Client: What is the starting design, and how does it sit on its target?

The target, a metallopeptidase family protein from Bacillota: MITLDEMEAMLNDIAEKLPKEIFKGLNGGIVLLPEFKENPIGRNNDLYILGEYHGGGILGRYITIYYGSFMRVYGHFNKESMREKLAHTLKHEFVHHLESMAGERDLEIEDAKFISDYLKRKDHN

The starting design, a 77-residue minibinder: REVYLPPNLPFSDPRLVRIARRLFRKLRREAARGRLSPEEVEKILEAFLEVADLSPEVREELQRALKSGGDWERLER

Folding the sequences together gives this model.
């Protein structure tokens, strides 16, 4: 069984090896929580949330990983197999982060400023 | 945003390509505003291609387009 402290070390090692550029805008970082979280759609306590991406709220942009959920789903895995699942989950949440950065309200605000700046340059002609 | 995706459903290649194109457009606009350098734009897109679970063929095509001057809008399938 991987302990909470062992998963934290594993998560830190995975994150350090990811390209630094995908962290752009992830101002809340990666949060490892000891609890599990069930998907409310699950009927037989068989659908657990492993990770979540939180974008654009008052708490900022951050990724949550649920240690308890990992233990419920993958607790019988050895350390190497657990690392693979953790890395896959983390990368999945980073894709959501980049998707959010590409298509959210922040992009709409930036687009409006870009158009305004473009129109100013066109007026100089 | 608080969405747990089903553990068995990865991003599809077409969805990942759409994300890449939107990200490229945003980064190009930020570079035009002086908020990013062209080098930073390239590094962020390379990082996306590294972490996204793209098929090897699609990843290679996007990497080639990035190196050849960013003809990303023509890479739509």

Consultant: Every structure and outcome here is a model's prediction, with no experimental check. The binder's Phe11, in a loop, rests on target His92, Val95 and His96. Its first helix runs past target Glu99, Met101 and Ala102, while its second covers target Pro19, Glu21, Ile22 and Leu98.

Client: What happens with R15E/L36D/E50D/V51L?

Consultant: Predicted binding is greatly reduced. Binder Arg15 had a salt bridge to target Glu99, and the like-charged glutamate finds no steady partner. In the second helix, Asp50 and Leu51 both leave target Pro19, though Leu51 reaches target Lys91. Binder Asp36 gains a salt bridge to target Lys24. The lost contacts plausibly outweigh the gains, but no single edit can be blamed.

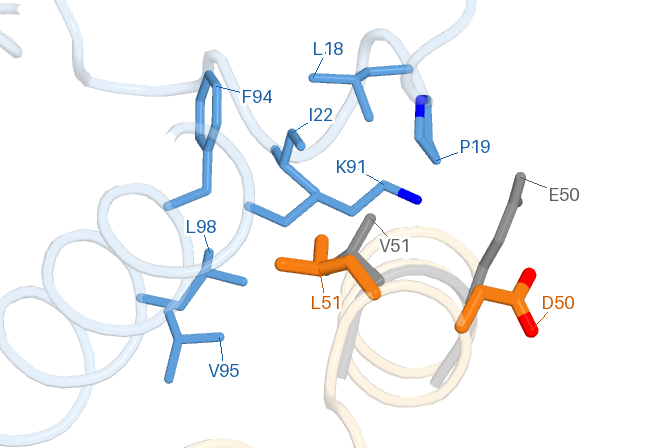
V51L and E50D near target Pro19, Ile22 and Lys91, with old side chains gray, new ones orange and target residues blue. The close-ups each come from a single predicted structure, whose polar contacts are dashed; the text follows the consensus of the predictions, so the two can differ.

Client: What about R29V, in the first helix?

Consultant: Predicted binding is essentially unchanged. Neither arginine nor valine holds a steady contact here. The pose shifts and binder Lys26 loses its hydrogen bond to the backbone of target Met101, apparently at little cost.

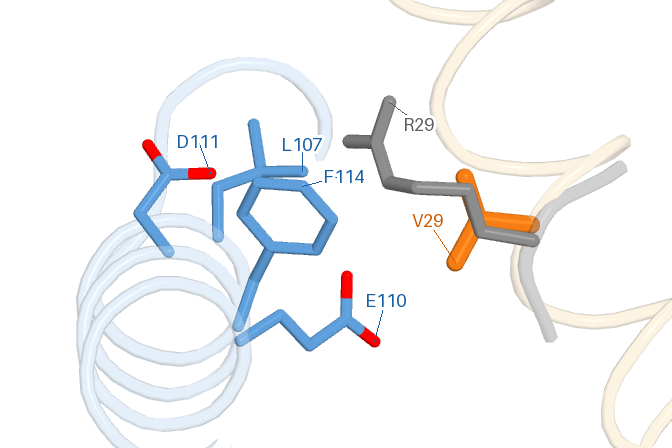
R29V with target Leu107, Glu110, Asp111 and Phe114.

Client: And F11L?

Consultant: By the model, that is less likely to bind. The binder's phenylalanine spans target His92, Val95 and His96, whereas leucine keeps only Val95. A broad, flat ring probably suits the histidines better than a smaller, branched side chain.

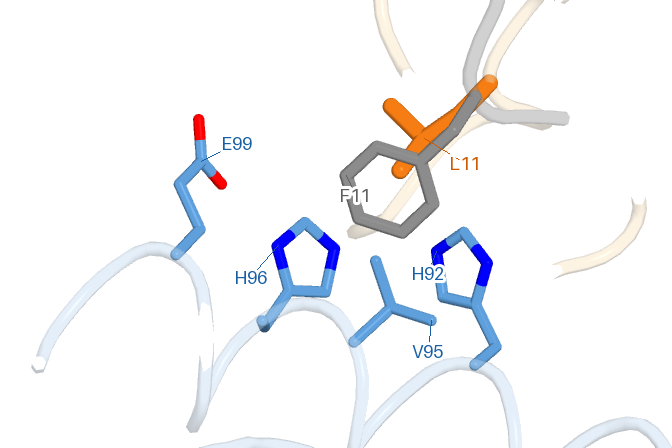
F11L beside target His92, Val95 and His96.

Client: How does V51A fare?

Consultant: Predicted binding is sharply reduced, and the model cannot place the binder with confidence. Binder Val51 sat against target Pro19 and Ile22. Alanine is probably too small to fill that hydrophobic spot.

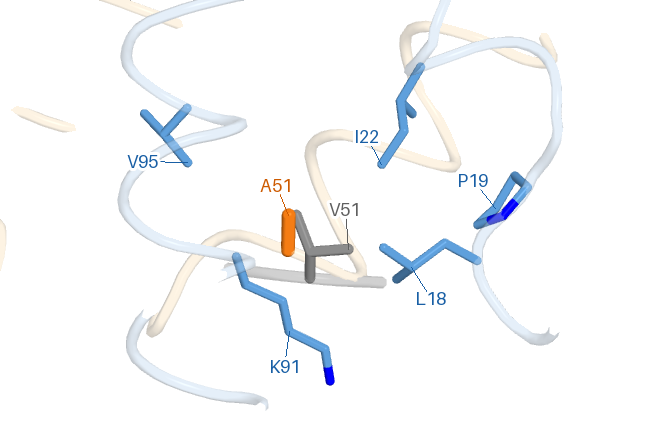
V51A near target Pro19 and Ile22.

Client: What does R22F do?

Consultant: It leaves predicted binding about the same. Binder Arg22, in the first helix, only grazed target Ala102 and Gly103, while phenylalanine lies against target Glu104. In the shifted pose, binder Arg15 adds a salt bridge to target Asp111, yet the extra contacts bring no clear benefit.

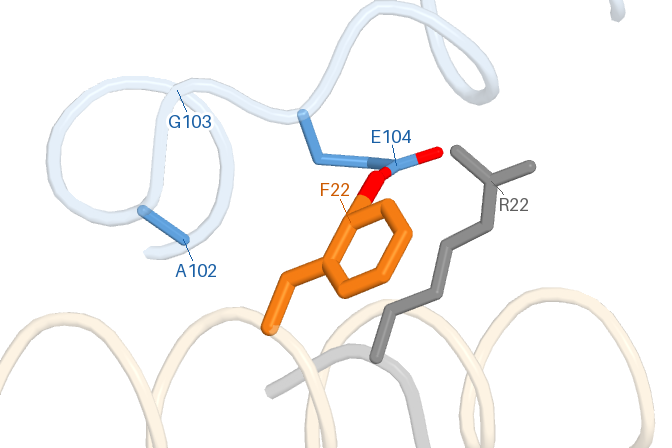
R22F with target Ala102, Gly103 and Glu104.

Client: Suppose the edits are R1M/L23F/A32K/A47V?

Consultant: The design becomes far less likely to bind, by the model, with no reliable pose. Binder Arg1 and Ala32 had no steady contacts, but Leu23 touched target Ala102 and Ala47 touched target Pro19. Enlarging those side chains may crowd the interface, though the trial cannot separate the edits.

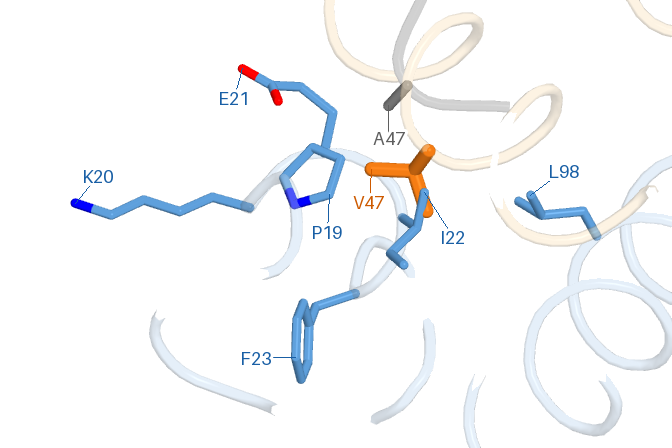
A47V laid onto the earlier design's pose, near target Pro19, Glu21 and Ile22.

Client: What about A52Y, just past the second helix?

Consultant: Predicted binding is heavily reduced, and no trustworthy pose emerges. Binder Ala52 only brushed target Val95. A light contact need not mean spare room, and tyrosine may simply be too bulky here.

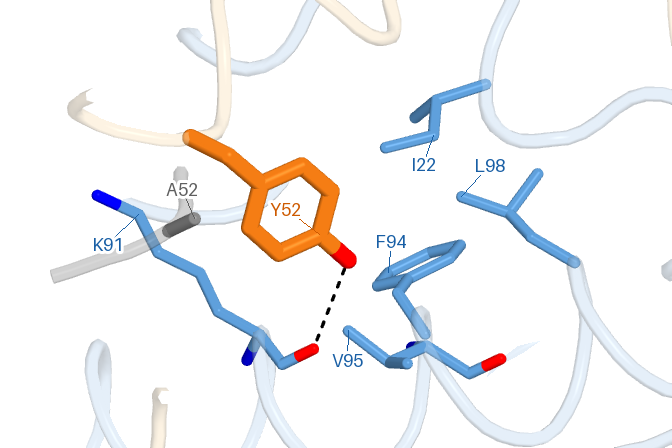
A52Y near target Lys91, Phe94 and Val95.

Client: And K26Y?

Consultant: Predicted binding is improved, so this becomes the running best. Binder Lys26, in the first helix, touched target Ala102 and hydrogen-bonded to the backbone of Met101. Tyrosine gives up that bond and lies against both residues, whose nonpolar side chains plausibly suit a ring. The pose also shifts, adding salt bridges from binder Arg18 to target Glu110 and from binder Arg22 to target Asp106.

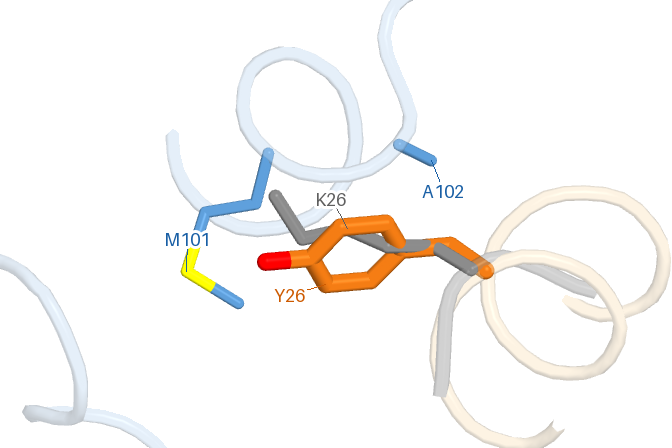
K26Y beside target Met101 and Ala102, with the old binder laid onto the new pose.

Client: With Tyr26 in the binder, what does Y4V do?

Consultant: There is no real change in predicted binding, and the edit is not kept. Binder Tyr4, in the N-terminal loop, only skimmed target Asp46 and Tyr48, and valine touches target Glu52 instead. In this pose, the ring seems to contribute little.

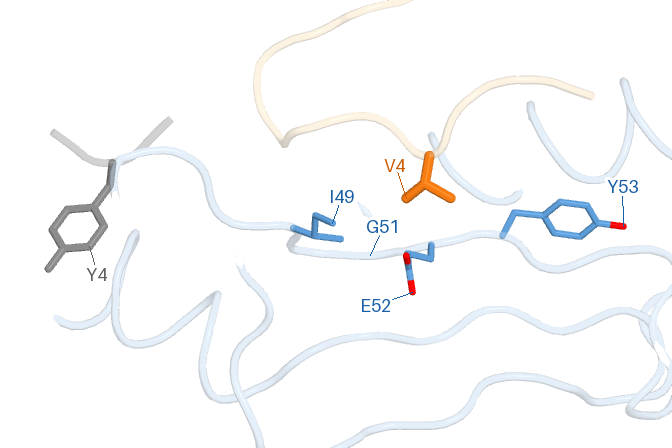
Y4V near target Ile49 and Glu52, with the old binder laid onto the new pose.

Client: How about P10S/F11L?

Consultant: By the model, it is much less likely to bind. Binder Leu11 touches target His92 and Val95 but misses His96, and Ser10 loses proline's faint contact with His92. The salt bridge from binder Arg18 to target Glu110 also goes. This fits the earlier F11L result, and removing proline may loosen the loop too.

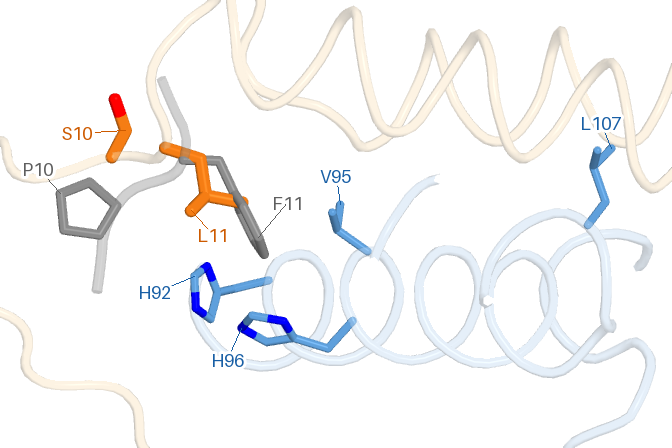
F11L and P10S beside target His92, Val95 and His96.

Client: What comes of L5I/N8P/L9K/L16V?

Consultant: A large reduction in predicted binding. Binder residue 5 moves from target Leu47 to Tyr74. Binder Asn8 had rested on target His92, and the backbone of Leu9 hydrogen-bonded to it; Pro8 and Lys9 keep neither contact. Binder Val16 loses a slight touch on target Val95. The loop seems to lose its seat, though which edit does that is unclear.

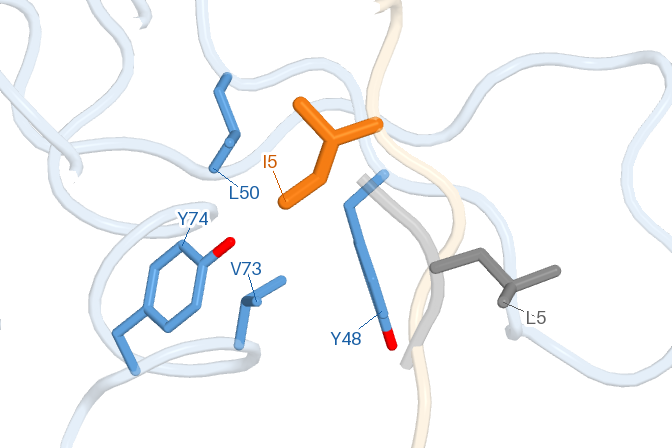
L5I near target Tyr48 and Tyr74, with the old binder laid onto the new pose.

Client: And I44L/E50M, both in the second helix?

Consultant: The pair is more likely to bind, by the model, and joins Tyr26 in the running best. Binder Leu44 keeps target Glu21 and adds Met101, while Met50 keeps target Pro19 and adds Leu18. As the pose shifts, binder Ala47 reaches target Ile22, and Val51 reaches target Phe94 and Val95. The salt bridges gained with K26Y disappear, so wider hydrophobic packing seems to more than repay them. The credit belongs to the pair.

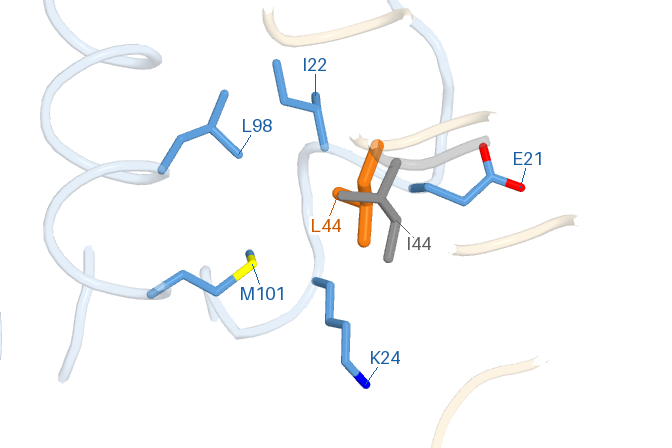
I44L among target Glu21, Ile22, Leu98 and Met101.

Client: What happens with R15T/I19K/Y26F/D53Q?

Consultant: Predicted binding is strongly reduced. Binder Thr15 swaps the salt bridge with target Glu99 for a hydrogen bond to Glu110, and binder Lys19 pairs with Glu99 instead. Phe26 keeps the tyrosine's contacts, and Gln53 hydrogen-bonds to target His88. Meanwhile, binder Leu23, Leu36 and Met50 lose target Ala102, Lys24 and Leu18, respectively. The new polar bonds apparently cannot make up for that packing.

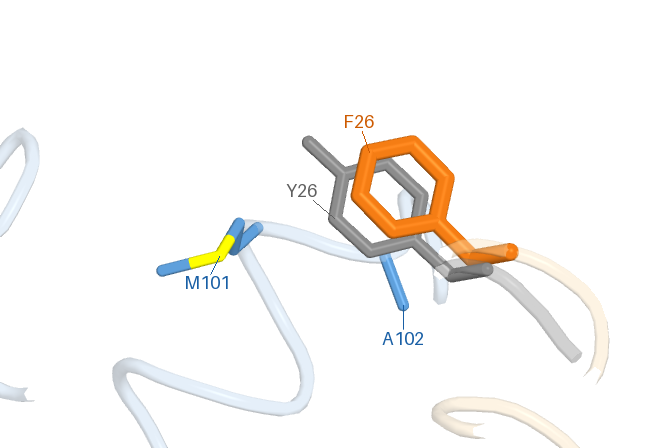
Y26F beside target Met101 and Ala102.

Client: Then what of L9Y/I19K/R22H/M50Y?

Consultant: That design is far less likely to bind, by the model, and its placement is uncertain. Binder Leu9 had been grazing target His92, with Ile19 on target Glu99, Arg22 on target Leu107, and Met50 on target Leu18 and Pro19. A stiff tyrosine might fit worse than flexible methionine, but without a pose, the cause stays open.

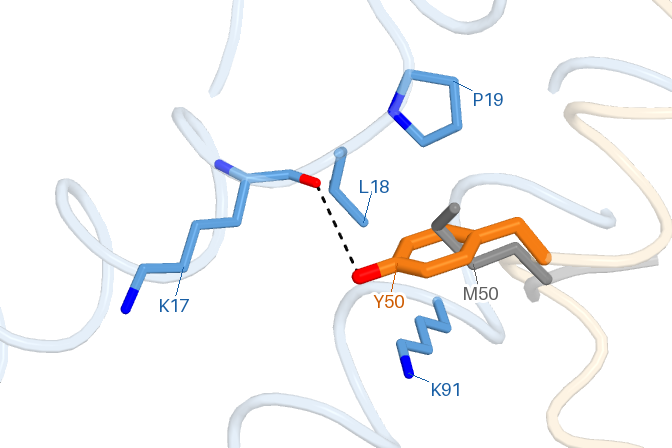
M50Y near target Leu18, Pro19 and Lys91.

Client: How does V3H/Y4F/P7S/L9E turn out?

Consultant: Predicted binding is improved, and all four loop edits enter the running best. Binder Ser7 trades proline's contact with target Leu50 for one with Ile49, plus a backbone-to-backbone hydrogen bond with target Tyr48. Unlike proline, serine has a backbone NH to donate, which may help. Binder Tyr4 had by now settled on target Tyr48, Arg72 and Val73; Phe4 keeps Tyr48 and Val73 but loses Arg72 and a hydrogen bond to its backbone. Binder His3 eases off target Asp46, and Glu9, like the leucine, hardly meets target His92. No edit's share is isolated.

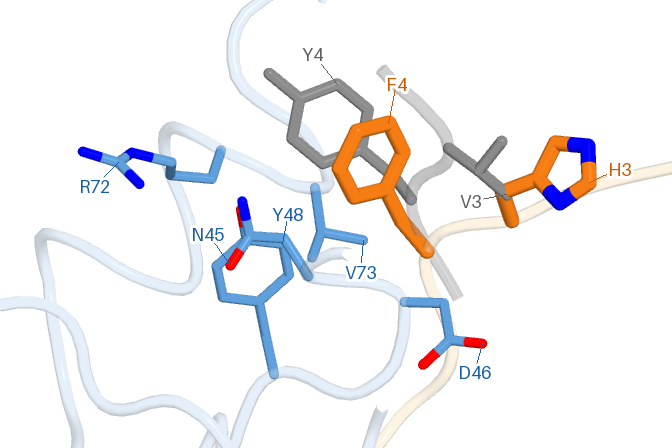
Y4F and V3H near target Asp46, Tyr48, Arg72 and Val73.

Client: What about F4T/E9D/I19M/A47L?

Consultant: Predicted binding is severely reduced, leaving no dependable pose. Threonine removes the binder's ring from target Tyr48 and Val73, and leucine adds bulk where binder Ala47 met target Pro19 and Ile22. Either could matter, as could replacing binder Ile19 against target Glu99. Binder Glu9 had little contact to lose.

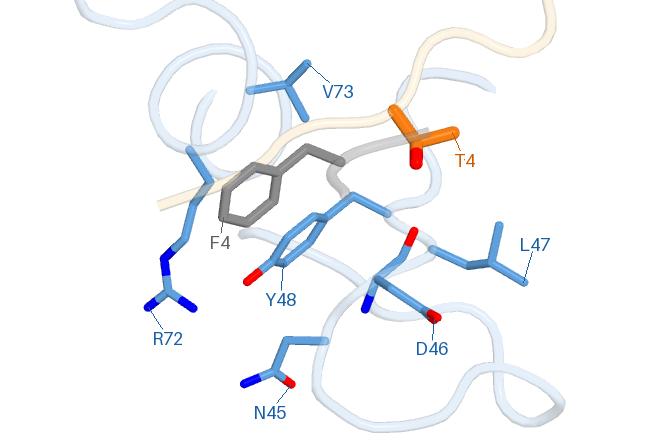
F4T laid onto the earlier design's pose, near target Tyr48 and Val73.

Client: And I19V/Y26L?

Consultant: By the model, binding becomes much less likely. Binder Val19 still touches target Glu99, but Leu26 leaves target Met101 and Ala102 for Arg105. Binder Ala47 and Val51 also lose target Ile22. The missing ring is a reasonable suspect, although every change at position 19 has also come in a set that fared poorly.

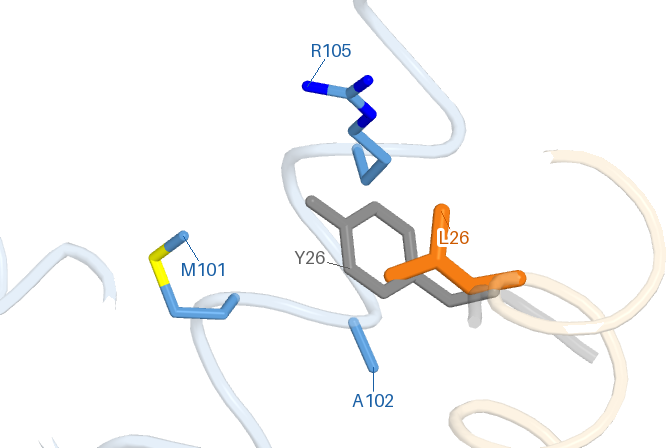
Y26L with target Met101, Ala102 and Arg105.

Client: What does E2H do?

Consultant: Predicted binding stays about level, so the running best stands. Neither residue at this end of the binder holds a steady contact. Binder Asn8 gains hydrogen bonds to target Glu93 and the backbone of Leu50 and Gly51, with no evident payoff.

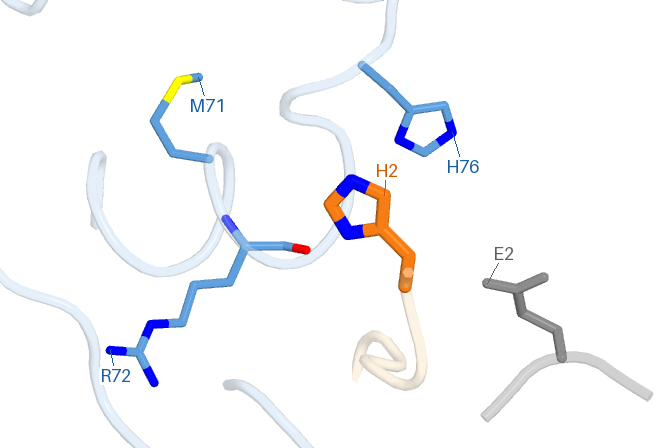
E2H near target Met71, Arg72 and His76, with the old binder laid onto the new pose.

Client: Which design is best overall?

Consultant: The one carrying V3H/Y4F/P7S/L9E/K26Y/I44L/E50M. Its predicted binding is greatly improved over the start, and its interface is modelled with confidence.

Its sequence is: REHFLPSNEPFSDPRLVRIARRLFRYLRREAARGRLSPEEVEKLLEAFLMVADLSPEVREELQRALKSGGDWERLER

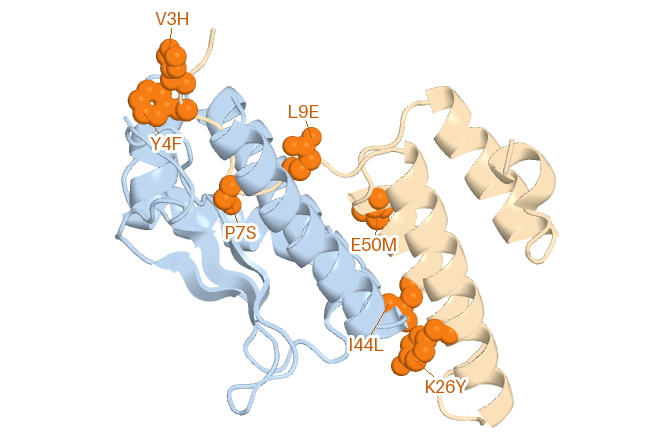
The whole final complex, with the target pale blue, the binder pale orange and side chains that differ from the start as orange spheres.

Client: So what does this target want from a binder?

Consultant: The predictions favor broad hydrophobic packing along the target's helices. Single edits support an aromatic ring at binder position 11, against target His92, Val95 and His96; tyrosine at 26, against target Met101 and Ala102; and valine over alanine at 51, against target Ile22, Phe94 and Val95.

Combined edits suggest leucine at binder position 44, methionine at 50 beside target Leu18 and Pro19, and an N-terminal loop with Phe4 on target Tyr48 and Val73 and backbone hydrogen bonds to target Asp46 and Tyr48. More tentatively, the predictions favor keeping binder Arg15 and Ile19 at target Glu99, and Leu23 and Phe48 on target Leu98.

They disfavor shrinking binder residues 11 or 51, placing a bulky ring at 52, and probably enlarging Ala47. Extra salt bridges and hydrogen bonds do not reliably improve predicted binding, especially when packing is lost along the way.